Q: The target is a sensory transduction regulator from Planctomycetaceae: MKMFNRMLLVGALAGTGTILAPALPAVAQEQAAAPKVTSDELGQMIAALGLQPTKKESRYDFAFQAQLQDQEWALSMSVSLSQDGSALWVIAWLDELPKASTDVPRAALLRLLAQNDQLGDGKFFAYIPNARRFVMQRSIPNAGLTSAKLRLLLQDLGSSVVETYPIWSTSNWNPTGTPVAPIDTPAASLPNGVPAQSVSNDSKFEQPVRR

The starting nanobody, numbered sequentially along its chain, is: EVQLVESGGGVVQPGGSLRLSCAASGFTFNKGPMYWYRQAAGIERELIASITSIRFPSYVKSVKGRFTISRDNSENTMYLQMNSLRAEDTGLYYCAKLERFPLSSVTLDLKDYLYWGQGTLVTVSS

Predicted structure:
């Protein structure tokens, strides 16, 4: 069935005498690309924020802590560049997937998915299979990054983690379960690049019954 | 300019009800948790209720079941419905808001990072 004949019509008209190399028109104003940070510069920026990063291959792990009255928070976070260096990822490490499948209600997973439209600023919940951990994360371009911009990014992520604790805390997924004791541990070096501790909350406030 | 303005305070008899409002302006969107504090004479301000931007409320034991916190993100306003008021509920009621979670490798007190209203007075007397 392959009937395939193309007639290539090649027409060349020689002009008079001299062929001038055309100058390409300057059509677009070139903007200087906003500078990218290297992995080493990223580590220096994290340290300049008053944090204590631990480098683990392609990522930096760190923690920060806060309290309000009798509520204590220890946030375990990571920052890394994408493989081609074009993007910055910021990750908050949440709870492990419960080992028993009966401790993973479908409704809890649907609430996490529903929150992704509500978090804003490109933040989303995800599950990291290799670590068996839930995360909240986002990315931004690696362009014009400063310590001030990184501070705001980390502050925004931390706020969202704290505000959504009732939804992502797996101890709240089992209506009859015993609350999990808070873990108040700074980020540590890990095998396989996983932070040692999840975000924790130690609160004396009574929480409403989940619906 | 960041502002928190409380309203709805007044004088009420024991067993009565009041509804407080806090109008927030100058903040970025409806992000960040909001709080009600109260201060009785001679006592430090105490946190009594909180609500997240996803409207998840929390209460101290002394007000749970009597007070209801709520939040209207489209109006950038928080409310406190106070029922079954008692003499010990008398005090100056403050609205507070955390805009951003601060960063530190050491434990910070988030109270130092709150924005505050001017307060509205609630008096419960016969």
């Amino acid at each position: 069935m392959k009937m395939f004949n193309r007639m290539l019509l090649v027409g060349a008209l020689a002009g008079t005498g001299t062929i001038l190399a055309p100058a390409l028109p300057a059509v677009a104003q070139e903007q200087a690309a906003a500078p990218k940070v290297t992995s080493d510069e990223l580590g220096q920026m994290i340290a300049a924020l008053g944090l204590q990063p631990t480098k683990k291959e392609s990522r930096y792990d760190f923690a920060f802590q806060a309290q309000l009255q009798d509520q204590e928070w220890a946030l375990s976070m990571s920052v890394s560049l994408s493989q081609d260096g074009s993007a910055l990822w910021v990750i908050a490490w949440l709870d492990e997937l419960p080992k028993a499948s009966t401790d993973v209600p479908r409704a809890a997973l649907l609430r996490l998915l529903a929150q992704n439209d509500q978090l804003g600023d490109g933040k989303f919940f995800a599950y990291i299979p290799n670590a068996r951990r839930f995360v909240m994360q986002r990315s931004i371009p690696n362009a014009g990054l400063t310590s001030a911009k990184l501070r705001l990014l980390l502050q925004d992520l931390g706020s969202s983690v704290v505000e959504t604790y009732p939804i992502w805390s797996t101890s709240n997924w089992n209506p009859t379960g015993t609350p999990v004791a808070p873990i108040d541990t700074p980020a540590a070096s890990l095998p396989n690049g996983v932070p040692a501790q999840s975000v924790s909350n130690d609160s004396k406030f009574e929480q409403p019954v989940r619906r | 300019e960041v502002q928190l303005v409380e309203s709805g305070g007044g004088v009420v008899q024991p067993g009565g009800s009041l509804r407080l409002s806090c109008a927030a302006s100058g903040f970025t969107f409806n992000k960040g948790p909001m709080y009600w504090y109260r201060q009785a004479a001679g006592i430090e301000r105490e946190l009594i209720a909180s609500i997240t931007s996803i409207r998840f409320p929390s209460y101290v034991k002394s007000v749970k079941g009597r007070f209801t916190i709520s939040r209207d993100n489209s109006e950038n306003t928080m409310y406190l419905q106070m029922n079954s008021l008692r003499a010990e509920d008398t005090g100056l009621y403050y609205c507070a808001k955390l805009e951003r979670f601060p960063l530190s490798s050491v434990t910070l007190d988030l109270k130092d990072y709150l924005y505050w209203g001017q307060g509205t007075l609630v008096t419960v007397s016969s």

A: All structures and binding effects discussed here are computed predictions, not measurements.

Q: What does p.Ser104Val + p.Thr107Pro do in the binder's CDR3?

A: Predicted affinity decreases sharply. Ser104 originally pairs its backbone with target Gln65, while Thr107 hydrogen-bonds to that glutamine and rests against target Ala66 and Gln67. The variant cannot be placed reliably. Proline may disturb the pairing along this target strand, though valine could also contribute.

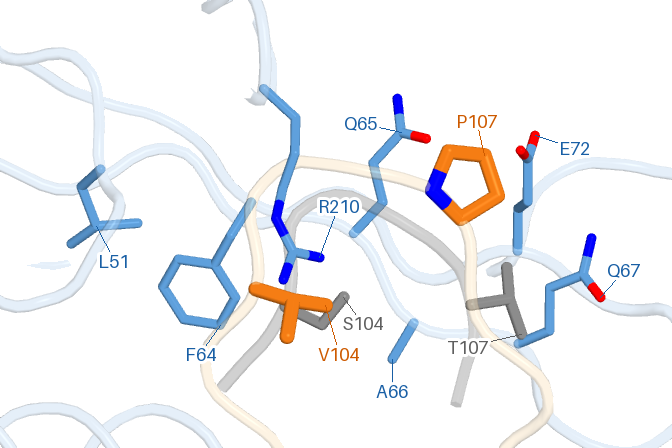
The p.Ser104Val + p.Thr107Pro edits near target Gln65, Ala66 and Gln67, with old side chains gray, new ones orange and target residues blue. Each close-up shows one of several predicted models, with close polar atoms joined by dashes; the discussion ignores those that don't recur across predictions.

Q: Back on the starting sequence, what about p.Thr52Gln + p.Leu103Glu?

A: The modelled interaction gets much weaker, with no dependable binding geometry. In the parent sequence, CDR2's Thr52 touches target Glu163, and CDR3's Leu103 nestles among target Phe64, Arg151, Leu154 and Gln155. Burying a charge in place of that leucine is probably costly, even with an arginine nearby.

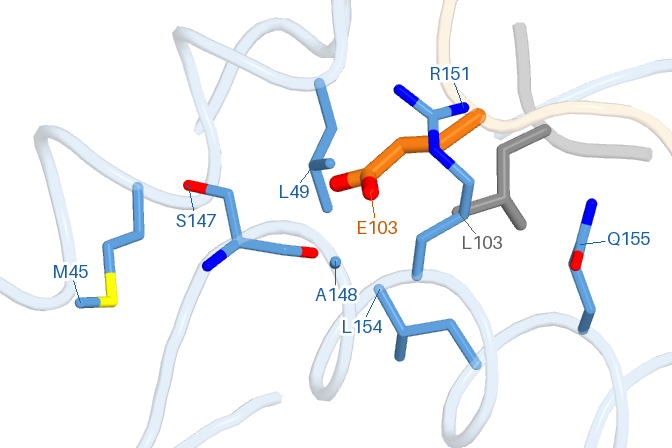
The p.Leu103Glu edit overlaid on the parent sequence's pose, near target Arg151, Leu154 and Gln155.

Q: How does p.Pro33Met + p.Leu108Ile fare?

A: It is predicted to improve binding, and both edits enter the parent sequence. In CDR1, Met33 lies against target Glu163, as proline did. In CDR3, Ile108 adds packing against target Ala66 and keeps the backbone bond to Gln67, though the one to Gln65 is absent here. A beta-branched side chain may suit strand pairing, but neither edit can be credited alone.

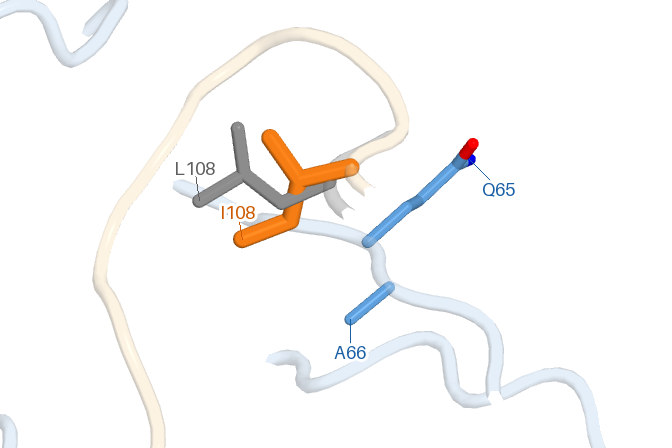
The p.Leu108Ile edit beside target Gln65 and Ala66.

Q: What follows from p.Phe56Thr + p.Leu110Val?

A: A large decrease in predicted affinity, leaving the binder's placement uncertain. Beforehand, CDR2's Phe56 leans on target Pro166, and CDR3's Leu110 covers target Ala66, Gln67 and Leu68, with a backbone bond to Gln67. Both replacements are smaller and plausibly leave nonpolar surface uncovered.

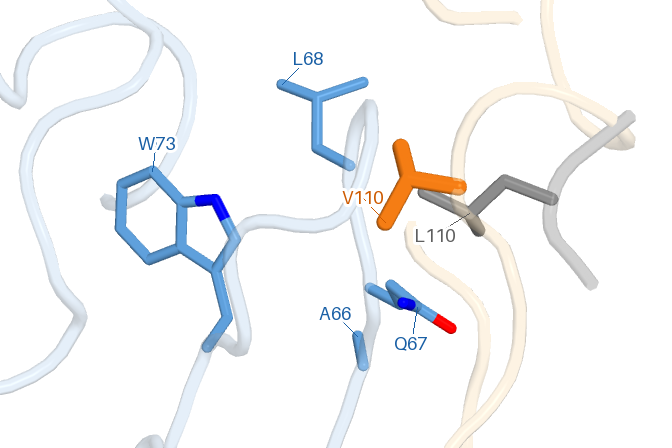
The p.Leu110Val edit among target Ala66, Gln67, Leu68 and Trp73.

Q: And p.Ser50Gln + p.Ser104Arg?

A: This pair is predicted to impair binding severely. In CDR2, position 50 trades a glancing contact with target Phe205 for one with Gln71. Ser104 grazes target Leu51, Ala63, Phe64 and Gln65, whereas arginine grazes only Leu51 and Phe64. Such faint contacts do not explain so large a loss.

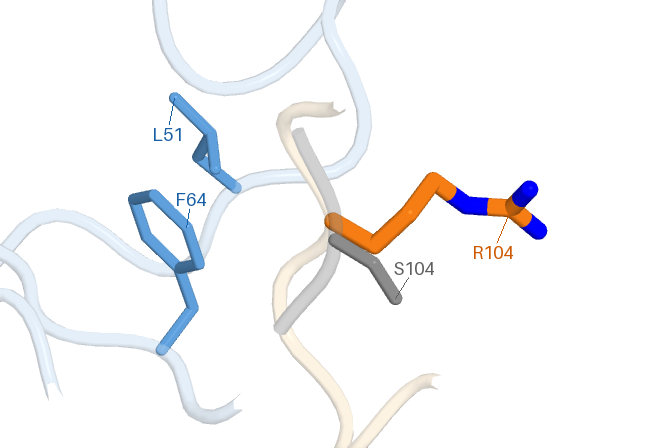
The p.Ser104Arg edit next to target Leu51 and Phe64.

Q: What happens with p.Ser53Lys + p.Ile108Leu?

A: The modelled interaction gets far weaker, and the binder shifts on the target. CDR2's Ser53 hydrogen-bonds to target Glu163 through both backbone and side chain; lysine merely rests against it, despite the opposite charge. The restored Leu108 keeps isoleucine's contacts with target Ala66 and Gln67, so the lost bonds at binder position 53 seem the likelier cause.

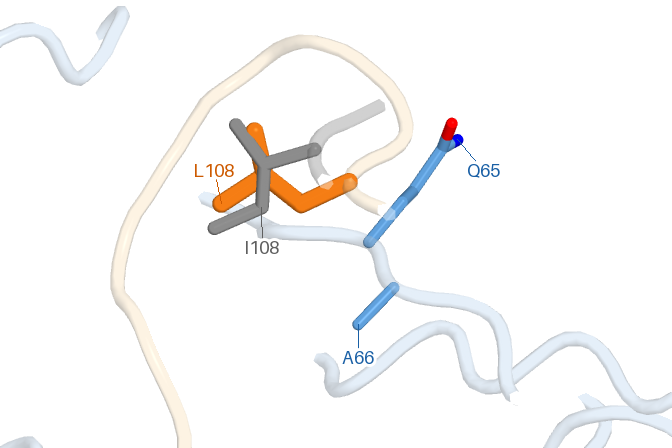
The p.Ile108Leu edit alongside target Gln65 and Ala66.

Q: Where does p.Lys31His + p.Pro102Thr lead?

A: Predicted affinity decreases steeply, and no trustworthy complex emerges. CDR1's Lys31 sits near target Lys123, so removing its charge might look attractive. CDR3's Pro102 only brushes target Phe64 and Gln155, but its rigid ring may shape the loop. The contacts alone do not account for the result.

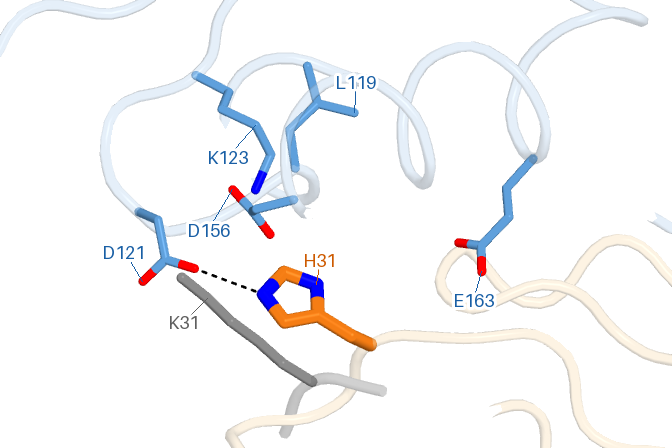
The p.Lys31His edit near target Asp121, Lys123 and Asp156.

Q: What is the effect of p.Ile54Leu + p.Leu110Ile?

A: The modelled interaction gets weaker. In CDR2, Ile54 reaches target Thr164 and Ile167; leucine retains only Thr164, while binder Phe56 picks up Ile167. Ile110 preserves leucine's contacts from target Ala66 to Leu68, including the backbone bond. Since both edits conserve size and hydrophobicity, side-chain shape probably matters at one or both sites.

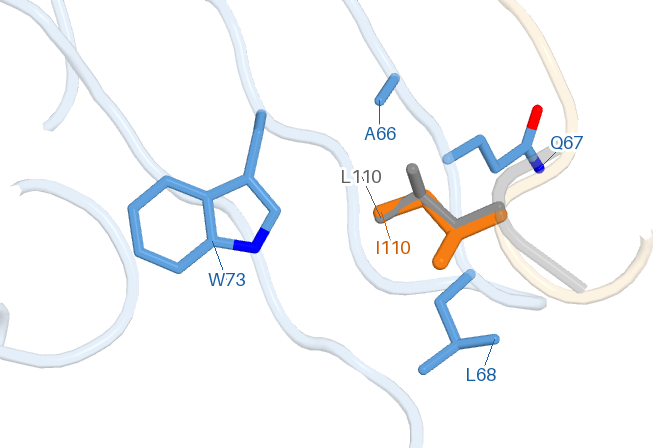
The p.Leu110Ile edit facing target Ala66, Gln67, Leu68 and Trp73.

Q: How about p.Ile108Met + p.Leu110Trp?

A: Together they are predicted to impair binding greatly. Ile108 and Leu110 both lie against target Ala66 and pair their backbones with Gln67, but the variant finds no reliable position. Tryptophan may be too bulky here, and flexible methionine may support the strand less well.

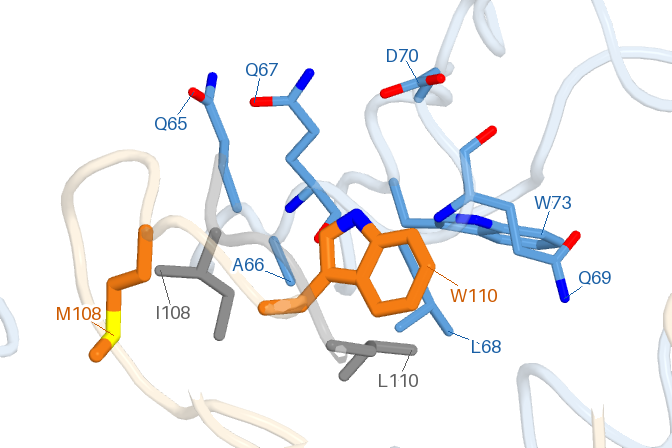
The p.Ile108Met + p.Leu110Trp edits along target Gln65 through Asp70, with Trp73.

Q: What does the round with p.Ile54Asn + p.Leu110Asn show?

A: Predicted affinity decreases heavily, and the new contacts are too uncertain to describe. Ile54 normally meets target Thr164 and Ile167, and Leu110 the stretch from target Ala66 to Leu68. Polar amides are presumably poor substitutes for hydrocarbon against these patches.

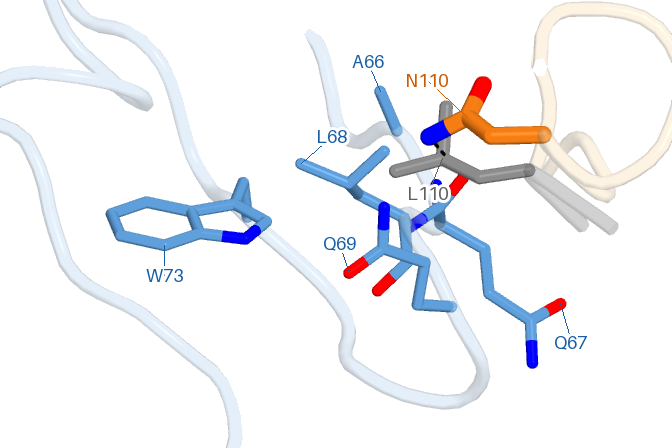
The p.Leu110Asn edit near target Ala66, Leu68, Gln69 and Trp73.

Q: And p.Ile54Tyr + p.Thr107Arg?

A: The modelled interaction gets stronger, so both edits join Met33 and Ile108 in the parent sequence. Tyr54 keeps target Thr164, adds Gln118, Leu119 and Glu163, and hydrogen-bonds to Ser160. Target Ile167 passes to binder Phe56, while binder Gly32 loses a backbone bond to target Glu163.

Where Thr107 hydrogen-bonded to target Gln65 and touched Ala66 and Gln67, Arg107 lies along Gln65, hydrogen-bonds to Gln67 and forms a salt bridge with Glu72. Both longer side chains seem to combine packing with new polar partners, though their shares of the gain are unresolved.

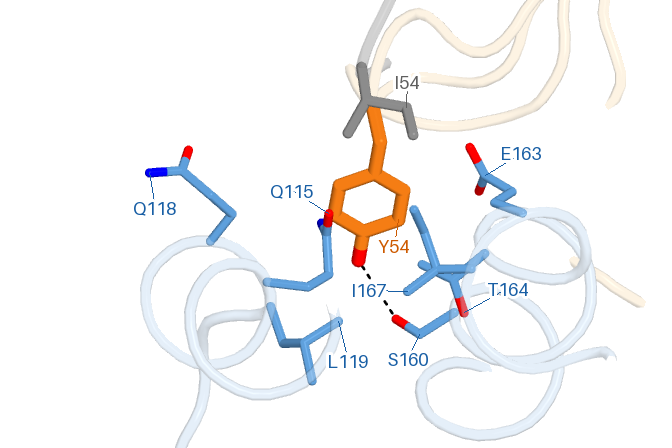
The p.Ile54Tyr edit amid target Gln118, Leu119, Ser160, Glu163 and Thr164.

Q: What comes of p.Tyr59Arg + p.Ile108Val?

A: Predicted affinity is essentially unchanged, and the parent sequence stays. CDR2's Tyr59 only skims target Thr185 and Pro186, and arginine finds no lasting partner. Val108 matches what Ile108 now does, touching target Ala66 and pairing its backbone with Gln65 and Gln67. Either beta-branched residue appears to serve.

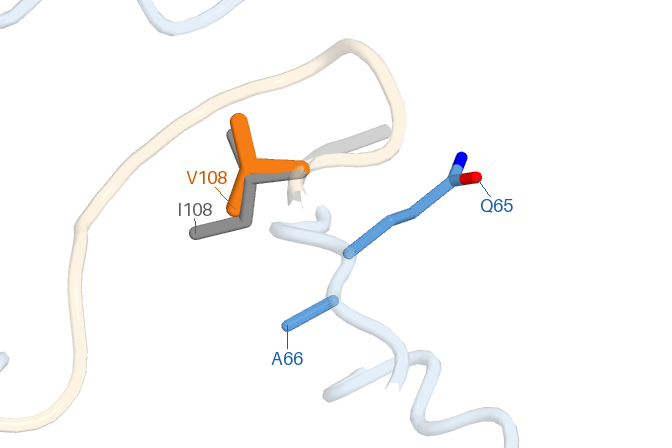
The p.Ile108Val edit by target Gln65 and Ala66.

Q: How does the binder respond to p.Phe56Met + p.Ser104Leu?

A: Its modelled interaction gets much weaker. Phe56 spans target Gln115, Thr164, Pro166 and Ile167, whereas methionine holds only Thr164 and Ile167. Of Ser104's light contacts, leucine keeps just target Phe64, and neighboring binder Ser105 loses its packing against target Gln52. Losing the broad ring, crowding the CDR3 loop, or both could be responsible.

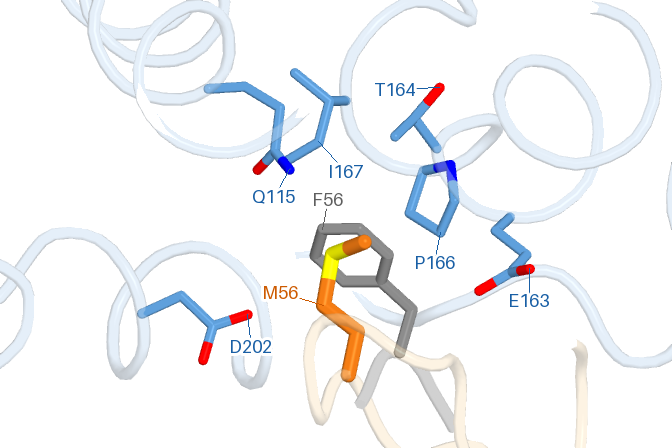
The p.Phe56Met edit near target Gln115, Thr164, Pro166 and Ile167.

Q: What about p.Ser104Val + p.Arg107Pro?

A: This is predicted to impair binding. Proline gives up arginine's hydrogen bond to target Gln67 and salt bridge with Glu72, and scarcely reaches Gln65. Val104 retains only a light touch on target Phe64, although binder Leu103 gains contact with target Leu51. The lost polar bonds are a plausible cause, but as in the first round, valine and proline arrive together.

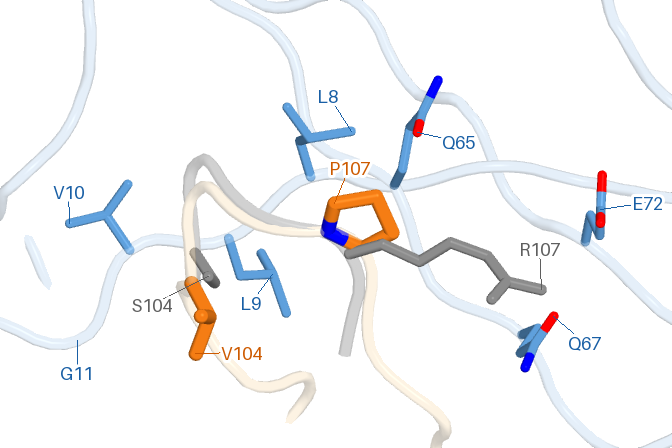
The p.Ser104Val + p.Arg107Pro edits with target Gln65, Gln67 and Glu72.

Q: And p.Tyr35Pro + p.Tyr59Pro?

A: Predicted affinity decreases greatly. CDR1's Tyr35 loses its hold on target Leu68, Tyr59's faint contacts vanish, and neither proline engages the target steadily. The binder moves: Tyr54 leaves target Leu119, Ser160 and Glu163 for Gln115, while binder Leu47 and Leu98 settle against target Gln69 and Val162, respectively. The prolines may distort the backbone supporting the binding loops.

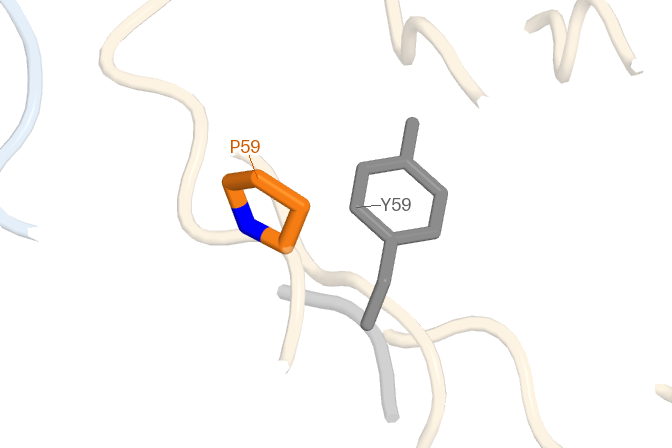
The p.Tyr59Pro edit, with no target residue close enough to draw.

Q: Which design comes out best overall?

A: The one carrying p.Pro33Met + p.Ile54Tyr + p.Thr107Arg + p.Leu108Ile. Its interface is confidently predicted, and its modelled interaction is far stronger than the starting design's: EVQLVESGGGVVQPGGSLRLSCAASGFTFNKGMMYWYRQAAGIERELIASITSYRFPSYVKSVKGRFTISRDNSENTMYLQMNSLRAEDTGLYYCAKLERFPLSSVRIDLKDYLYWGQGTLVTVSS

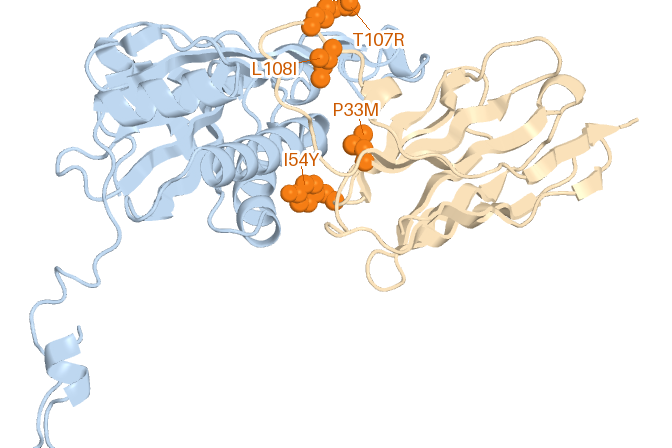
The whole final complex, with the target pale blue, the binder pale orange and side chains that differ from the start as orange spheres.

Q: What does this target want from a binder?

A: The predictions favor a CDR3 that pairs its backbone with the target strand at Gln65 and Gln67, with isoleucine or valine at 108, leucine at 110, and Arg107 reaching target Glu72. Hydrophobic Phe101 and Leu103 on the binder fit between target Phe64 and the helix running from Arg151 to Val162, although Phe101 is never varied. Binder Tyr35 covers target Leu68.

Around target Glu163, they favor small hydrogen-bonding residues at binder positions 52 and 53, with Met33 alongside. Aromatic Tyr54 and Phe56 spread over the neighboring target helices, the tyrosine also bonding to target Ser160.

Because the edits come in pairs, the warnings are inferences. The predictions favor avoiding charge at binder positions 53 and 103, residues larger than serine at 104, proline at 35, 59 or 107, loss of the ring at 56, and replacement of Leu110.